# Interface mutations in a nanobody against a Pedobacter DUF1292 domain-containing protein

Target, the DUF1292 domain-containing protein: MFLYFLNSRPLPNKKADWMLSIKNRPMESFEIQLLEDHFKIEPLENGLYRILEGENKLGVIYAEADGDQVVWETQDELDYDFVQQIGELITEHNM

Starting nanobody: QVKLQESGGGLVQPGGSLRLSCASSVPISIFEAMGWYRQAPGKQRELVAGISRGGITDYADSVKGRFTISRDDAKNTVFLQMNSLTTEDTAVYYCNALGDLSGLQVYYWGQGTQVTVSS

The two are predicted to dock like this:
């Protein structure tokens, strides 16, 4: 099964994902607030995050390395500054 | 600084074979998974093959039985053996790794290598 196949998703197998999930990776949804707006963040497998507003699925974002820094990216039609702002809130939540 | 460098691309006739290599500047054992993606002109980048740290593999349906991904941890390298090539396999092939940077799962990309299948 190739969830997000067109979004260049890497392929850990279910065993590898399961072991990593047991050790280090939270899988629970959480809420973030950007100014007055509230969004739900749904962690997916392989470092992907789905952004929801209420029940509306806005898109999926993920972090890429740019040297020693992180840039947030998406294959969905989302505003670049929005993606970075949500990505920074996800980073803060995972600290 | 993590760097991924692809090699082994080139021009090949239909039915031919190529072997791609992805050399990592760091031990590949630190990555949760590595893989190969490709992008043909006018198309989105698509997953071709992936391999986990434990050696479990997966493939796109379009390449199953023709392509084989493998890893050599001692050489810090991941390979893609491509057999029975067709013109539909023409694309830039990118190496990719999923790792950790400051506690966050992060994707690393190589710069790509061109594979052209043409008569």

The binder's third complementarity-determining region (CDR3) lies along the target strand spanning Tyr62 to Ala65, where binder Tyr107 makes backbone hydrogen bonds. CDR3 also reaches target Trp72 and the target loop residues Arg25, Asn46 and Gly47. Numbering is sequential along each chain. All structures and binding effects are computed predictions, not measurements. Each variant is compared with the parent sequence, the best design up to that point.

## 1. Gly50 to Asp

Binder Gly50, in CDR2, has no stable target contact. Its mutation to Asp likely favors complex formation and is carried forward. The binder shifts, but Asp50 also lacks a stable partner, so the contacts do not explain the gain.

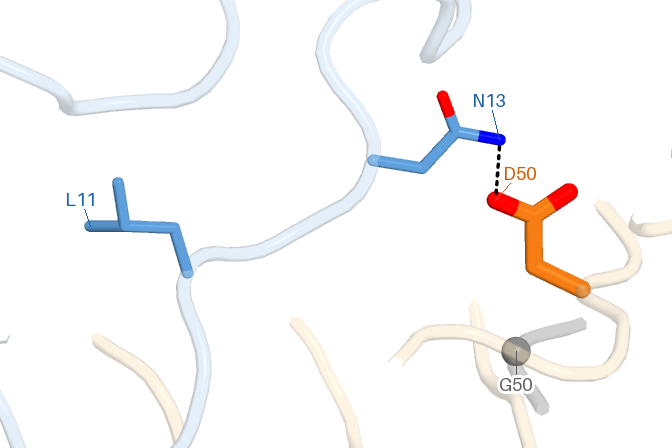
Gly50 (gray) to Asp (orange), with target Leu11 and Asn13 in blue. Each close-up shows one of several predicted models, with close polar atoms joined by dashes; the text follows the consensus of the predictions, so the two can differ.

## 2. Ser102 to Leu

Binder Ser102, in CDR3, makes no lasting contact. With Leu here, the binder is predicted to bind better, and the mutation is kept. Leu102 rests on target Val70, probably burying nonpolar surface that serine cannot. In the adjusted pose, binder Glu32 forms a salt bridge with target Arg25, and binder Leu104 trades target Ala63 for Thr91.

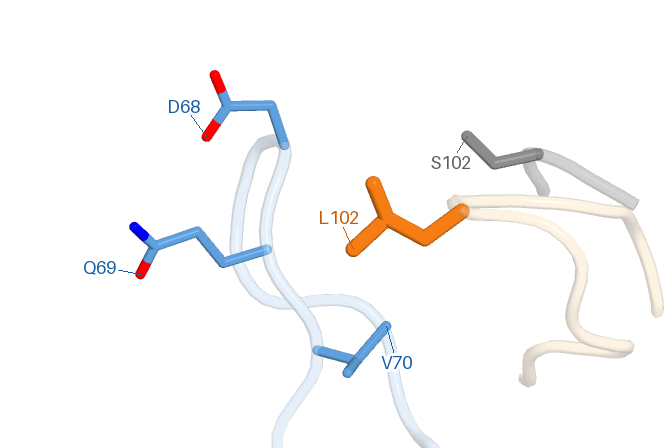
Ser102 to Leu, with target Asp68, Gln69 and Val70.

## 3. Leu98 to Asp and Leu104 to Val

In CDR3, Leu98 touches target Trp18 and Asn46, while Leu104 touches target Val70, Trp72, Thr91 and Asn94. Predicted affinity is greatly diminished versus the parent sequence. Val104 keeps the same partners, but Asp98 moves to target Lys14. Replacing a hydrophobic contact with a charge may be costly, although neither mutation is isolated.

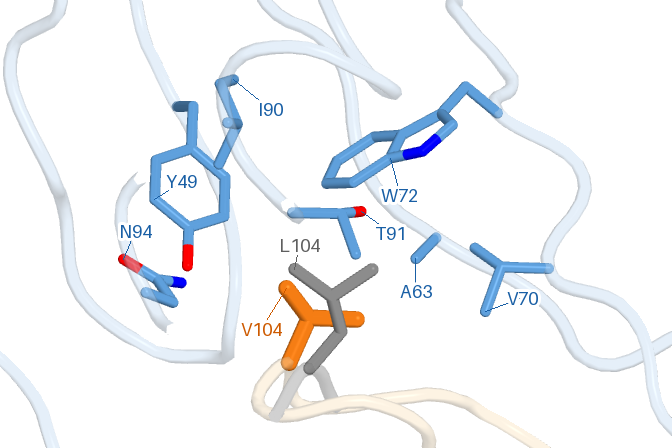
Leu104 to Val, with target Val70, Trp72, Thr91 and Asn94.

## 4. Gln105 to Gly and Val106 to His

Binder Gln105 lies against target Arg25, Asn46 and Gly47, hydrogen bonding to the Gly47 backbone. Binder Val106 covers target Ala63, Glu64, Ala65 and Val70. The pair of mutations is predicted to weaken binding severely. No reliable pose emerges, perhaps because glycine removes the loop contacts or histidine crowds a site suited to valine.

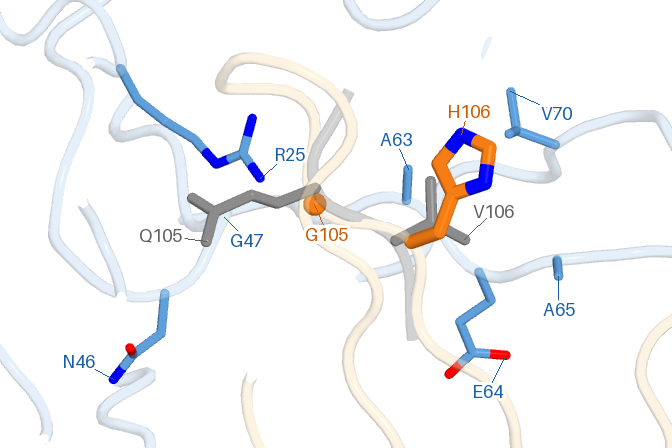
Gln105 to Gly and Val106 to His, overlaid on the parent pose, with target Arg25, Gly47, Ala63 and Val70.

## 5. Tyr107 to Asn

Binder Tyr107 contacts target Tyr62, hydrogen bonds to the target Asn46 backbone, and pairs its own backbone with target Ala63 and Ala65. With Asn introduced, modelled affinity falls sharply. Backbone pairing survives, but the Tyr62 and Asn46 contacts disappear, suggesting that asparagine is too short to make them.

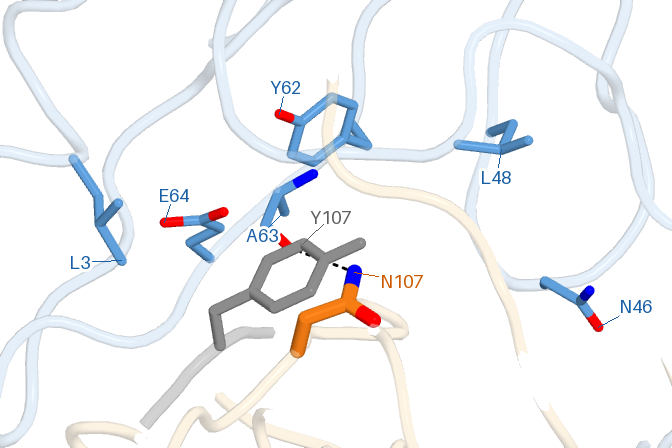
Tyr107 to Asn, with target Asn46, Tyr62 and Ala63.

## 6. Tyr107 to Asp

The parent sequence retains Tyr107, bridging target Asn46 and Tyr62. Mutation to Asp likely disfavors complex formation strongly. The binder cannot be placed with confidence. Aspartate lacks the ring and its reach, and may also be repelled by target Glu64.

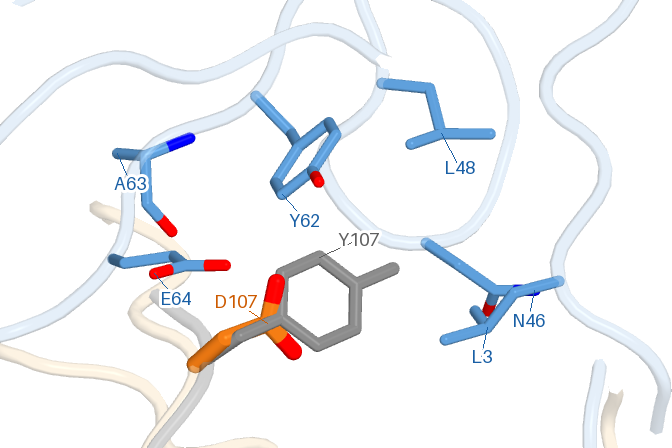
Tyr107 to Asp, overlaid on the parent pose, with target Asn46, Tyr62 and Glu64.

## 7. Leu101 to His

Binder Leu101, in CDR3, leans on target Asp68 and Val70. If it becomes His, the binder is expected to bind much worse. His101 only grazes those residues, binder Leu104 loses target Val70, and binder Glu32 and Gln105 lose target Arg25. Leucine may help seat the whole loop in this pose.

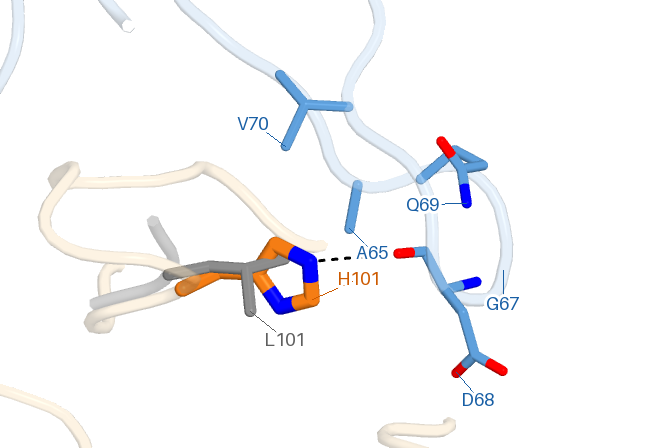
Leu101 to His, with target Ala65, Asp68 and Val70.

## 8. Leu101 to Glu

Glu replaces the same leucine beside target Asp68 and Val70. Computed affinity is diminished versus the parent sequence. Glu101 scarcely reaches Val70, and binder Asp100 and Gln105 disengage from target Arg25. A carboxylate plausibly fits poorly between acidic and nonpolar neighbors.

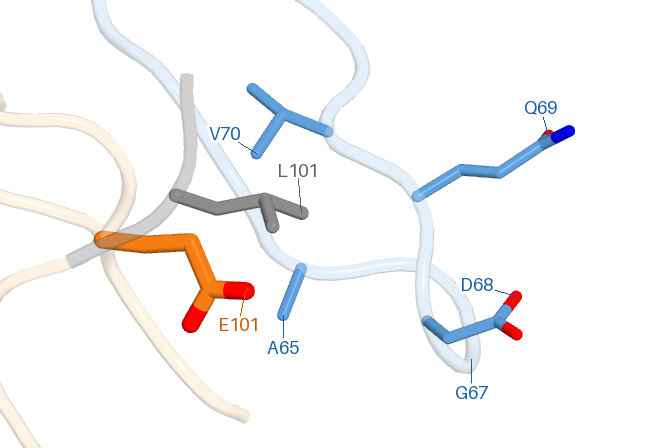
Leu101 to Glu, with target Asp68, Gln69 and Val70.

## 9. Asp58 to Glu and Gln105 to Asn

Binder Asp58, in CDR2, touches target Met1, and binder Gln105 spans target Arg25, Asn46 and Gly47. Together the mutations are predicted to weaken binding. Glu58 has no stable partner, and Asn105 touches only Gly47, without the hydrogen bond. The shorter amide may lack reach, but either mutation could be responsible.

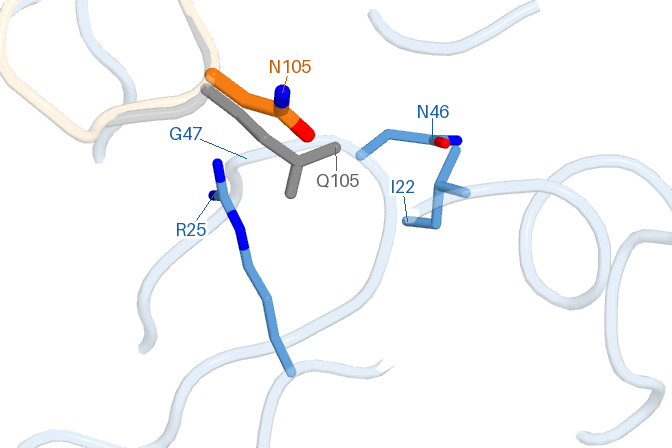
Gln105 to Asn, with target Arg25, Asn46 and Gly47.

## 10. Leu104 to Val and Val106 to Lys

Binder Leu104 sits against target Val70 and Trp72, and binder Val106 against target Ala63 to Ala65 and Val70. With both mutations introduced, predicted affinity falls steeply. No dependable pose remains. Burying lysine on a largely nonpolar surface is a plausible cause, though Val104 may contribute.

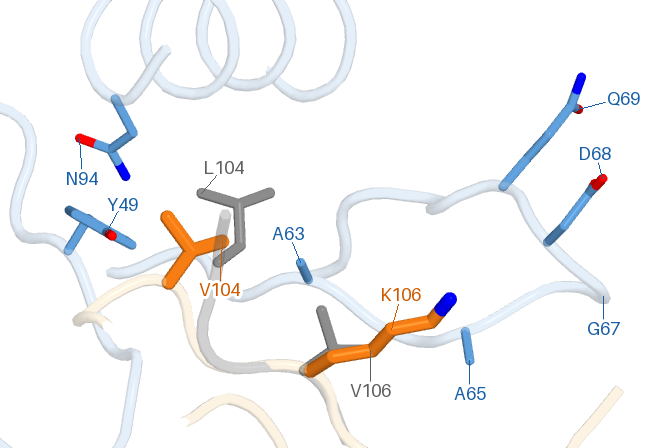
Leu104 to Val and Val106 to Lys, overlaid on the parent pose, with target Tyr49, Ala63, Ala65 and Asn94.

## 11. Gly54 to Lys

Binder Gly54, in CDR2, has no consistent target contact. Mutation to Lys likely leaves complex formation about the same and is not kept. Although the pose shifts, Lys54 also finds no partner and presumably faces solvent.

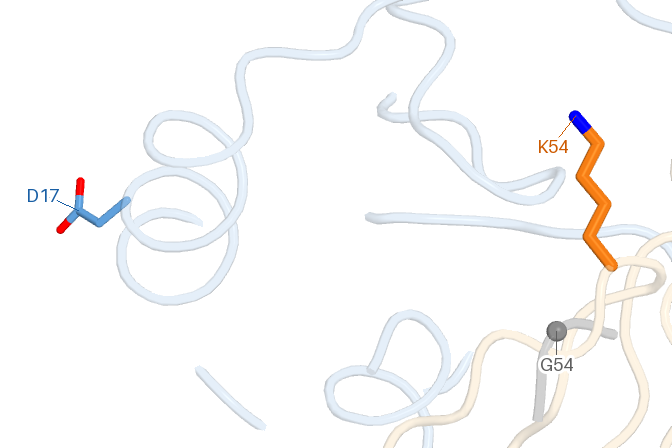
Gly54 to Lys, with target Asp17.

## 12. Asp58 to Trp

Binder Asp58 contacts target Met1. If it becomes Trp, the binder is predicted to bind worse. Trp58 makes no lasting contact, and binder Asp100 and Gln105 lose target Arg25. The bulky ring may displace the binder without adding useful packing.

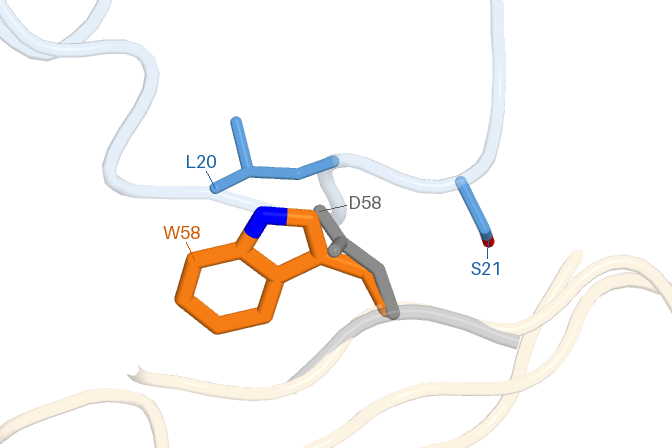
Asp58 to Trp, with the parent overlaid on the variant's pose and target Leu20 and Ser21 shown.

## 13. Tyr108 to His

Binder Tyr108, in CDR3, covers target Ala65. With His here, modelled affinity is diminished versus the parent sequence. His108 still touches Ala65, but binder Glu32, Leu101 and Leu104 lose target Arg25, Asp68 and Val70, respectively. A smaller ring may support the loop less well.

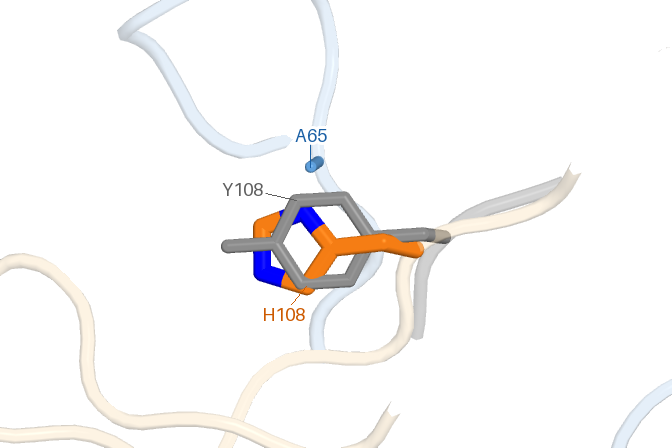
Tyr108 to His, with target Ala65.

## 14. Asp50 to Gly and Asp58 to Thr

In the current parent sequence, both aspartates touch target Met1, and Asp50 hydrogen bonds to its backbone. The double mutation is predicted to weaken binding. Gly50 has no stable contact, and Thr58 meets target Ser8. The result agrees with the earlier preference for Asp over Gly, though Thr58 may share the cost.

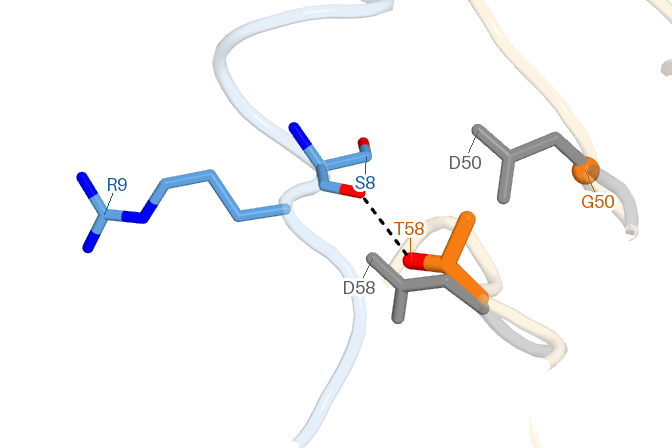
Asp50 to Gly and Asp58 to Thr, with the parent overlaid on the variant's pose and target Ser8 and Arg9 shown.

## 15. Tyr107 to Leu

Binder Tyr107 links target Tyr62 to the target Asn46 backbone. With Leu introduced, computed affinity drops sharply. Leu107 preserves the strand pairing and Tyr62 contact, but its side chain cannot hydrogen bond to Asn46, and the salt bridges to target Arg25 break. Hydrophobic packing alone appears insufficient here.

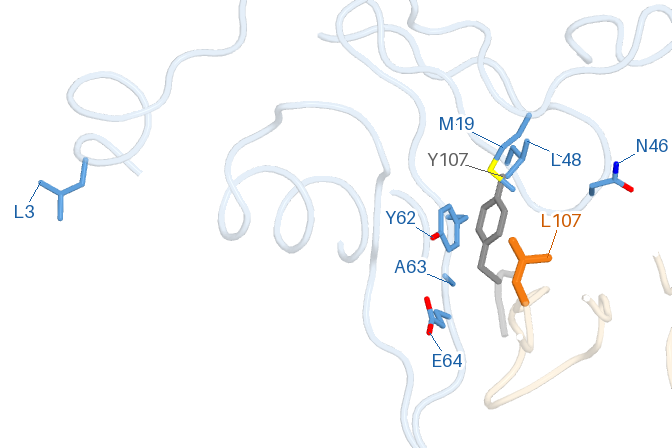
Tyr107 to Leu, with target Asn46, Leu48 and Tyr62.

## 16. Tyr107 to His and Tyr108 to Trp

Binder Tyr107 engages target Asn46 and Tyr62, and binder Tyr108 covers target Ala65. These mutations together likely favor complex formation, and both enter the parent sequence. His107 keeps tyrosine's interactions and adds packing against Asn46, while Trp108 stays on Ala65. Binder framework residues Gln44 and Arg45 gain hydrogen bonds to target Gln75, although binder Asp100 and Leu101 lose target Arg25 and Asp68, respectively. A polar ring at 107 and a broader ring at 108 may both help, but their contributions cannot be separated.

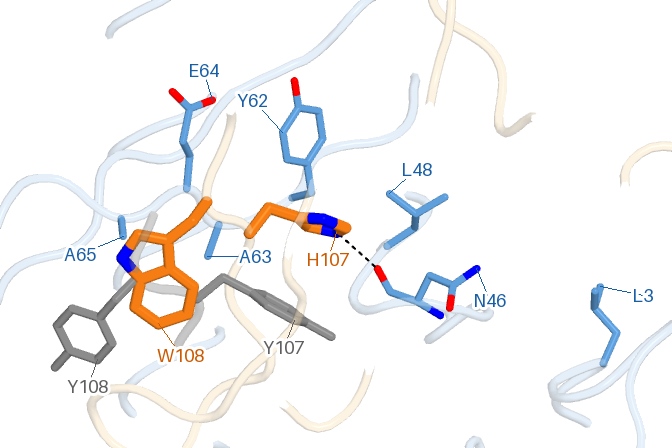
Tyr107 to His and Tyr108 to Trp, with target Asn46, Tyr62 and Ala65.

## 17. Ile56 to Tyr

Binder Ile56, in CDR2, has no stable partner. If it becomes Tyr, the binder is expected to bind about equally well, so Ile stays. Tyr56 only brushes target Asp17 and Trp18, probably burying too little surface to matter.

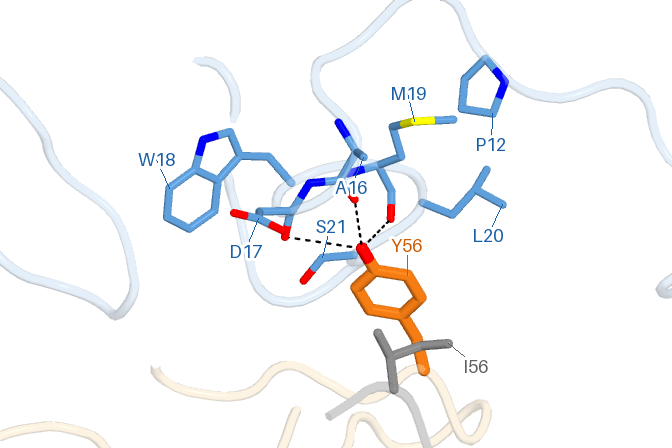
Ile56 to Tyr, with target Asp17, Trp18 and Ser21.

## 18. Asp50 to Tyr

Binder Asp50 now makes only a glancing contact with target Asn46. With Tyr here, predicted affinity improves over the parent sequence, and the mutation is carried forward. Tyr50 packs against target Trp18 and Asn46. Binder Ala33 also gains Trp18, and binder Ile56 reaches target Asp17 and Ser21. The ring appears to fill a gap and settle CDR1 and CDR2 against the target helix.

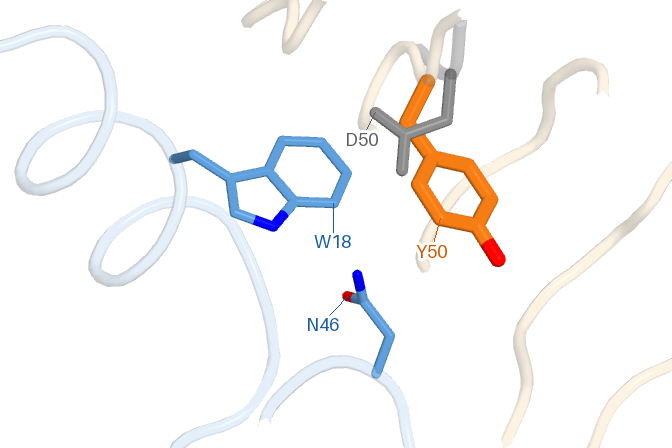
Asp50 to Tyr, with target Trp18 and Asn46.

## 19. Asp58 to Glu and Leu101 to Asp

Binder Asp58 now forms a salt bridge with target Lys15, touches target Trp18 and lies near the like charge of target Glu45. Binder Leu101 only skims the target turn around Asp68. The mutations are predicted to leave binding essentially unchanged and are not kept. Glu58 exchanges the salt bridge for a hydrogen bond to Trp18, while Asp101 grazes target Val70. Position 101 may tolerate charge now that it is peripheral, although opposing effects could also cancel.

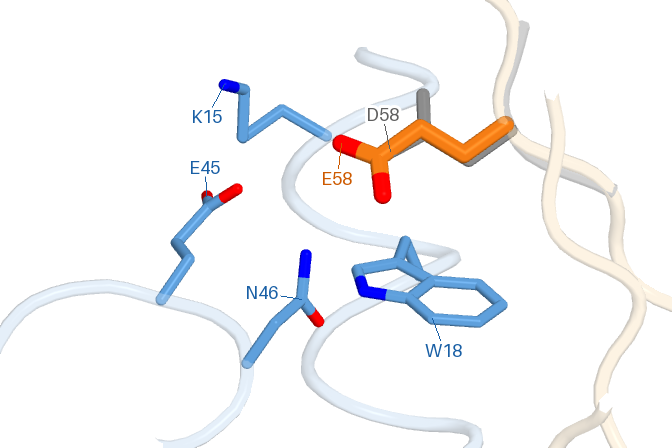
Asp58 to Glu, with target Lys15, Trp18 and Glu45.

## Final design and target preferences

The best design is variant 18, which is predicted to bind far better than the starting nanobody. Its net mutations are Gly50 to Tyr, Ser102 to Leu, Tyr107 to His and Tyr108 to Trp.

Final sequence: QVKLQESGGGLVQPGGSLRLSCASSVPISIFEAMGWYRQAPGKQRELVAYISRGGITDYADSVKGRFTISRDDAKNTVFLQMNSLTTEDTAVYYCNALGDLLGLQVHWWGQGTQVTVSS

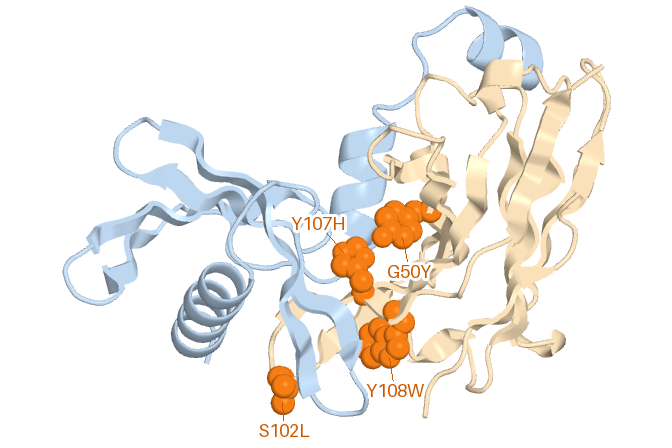
The final complex, with the target pale blue, the binder pale orange and side chains that differ from the start as orange spheres.

The predictions favor a CDR3 that pairs its backbone with target Ala63 and Ala65 and reinforces that pairing with side chains. Binder position 107 appears to need a ring that both contacts target Tyr62 and hydrogen bonds to the target Asn46 backbone, as Tyr and His do. A large aromatic suits position 108. Binder Leu102, Leu104 and Val106 cover the nonpolar surface around target Val70 and Trp72, while binder Leu98 and Gln105 hold the target loop at Asn46. Beyond this core, the models favor Tyr at binder position 50 against target Trp18, and they place binder Glu32 and Asp100 in salt bridges with target Arg25.

The predictions disfavor short or purely aliphatic side chains at 107, a smaller ring at 108, Trp at 58, and His or Glu at 101 while that position is packed against the target. Paired mutations suggest, less firmly, avoiding charge at 98, bulk or charge at 106, and shorter side chains at 104 and 105.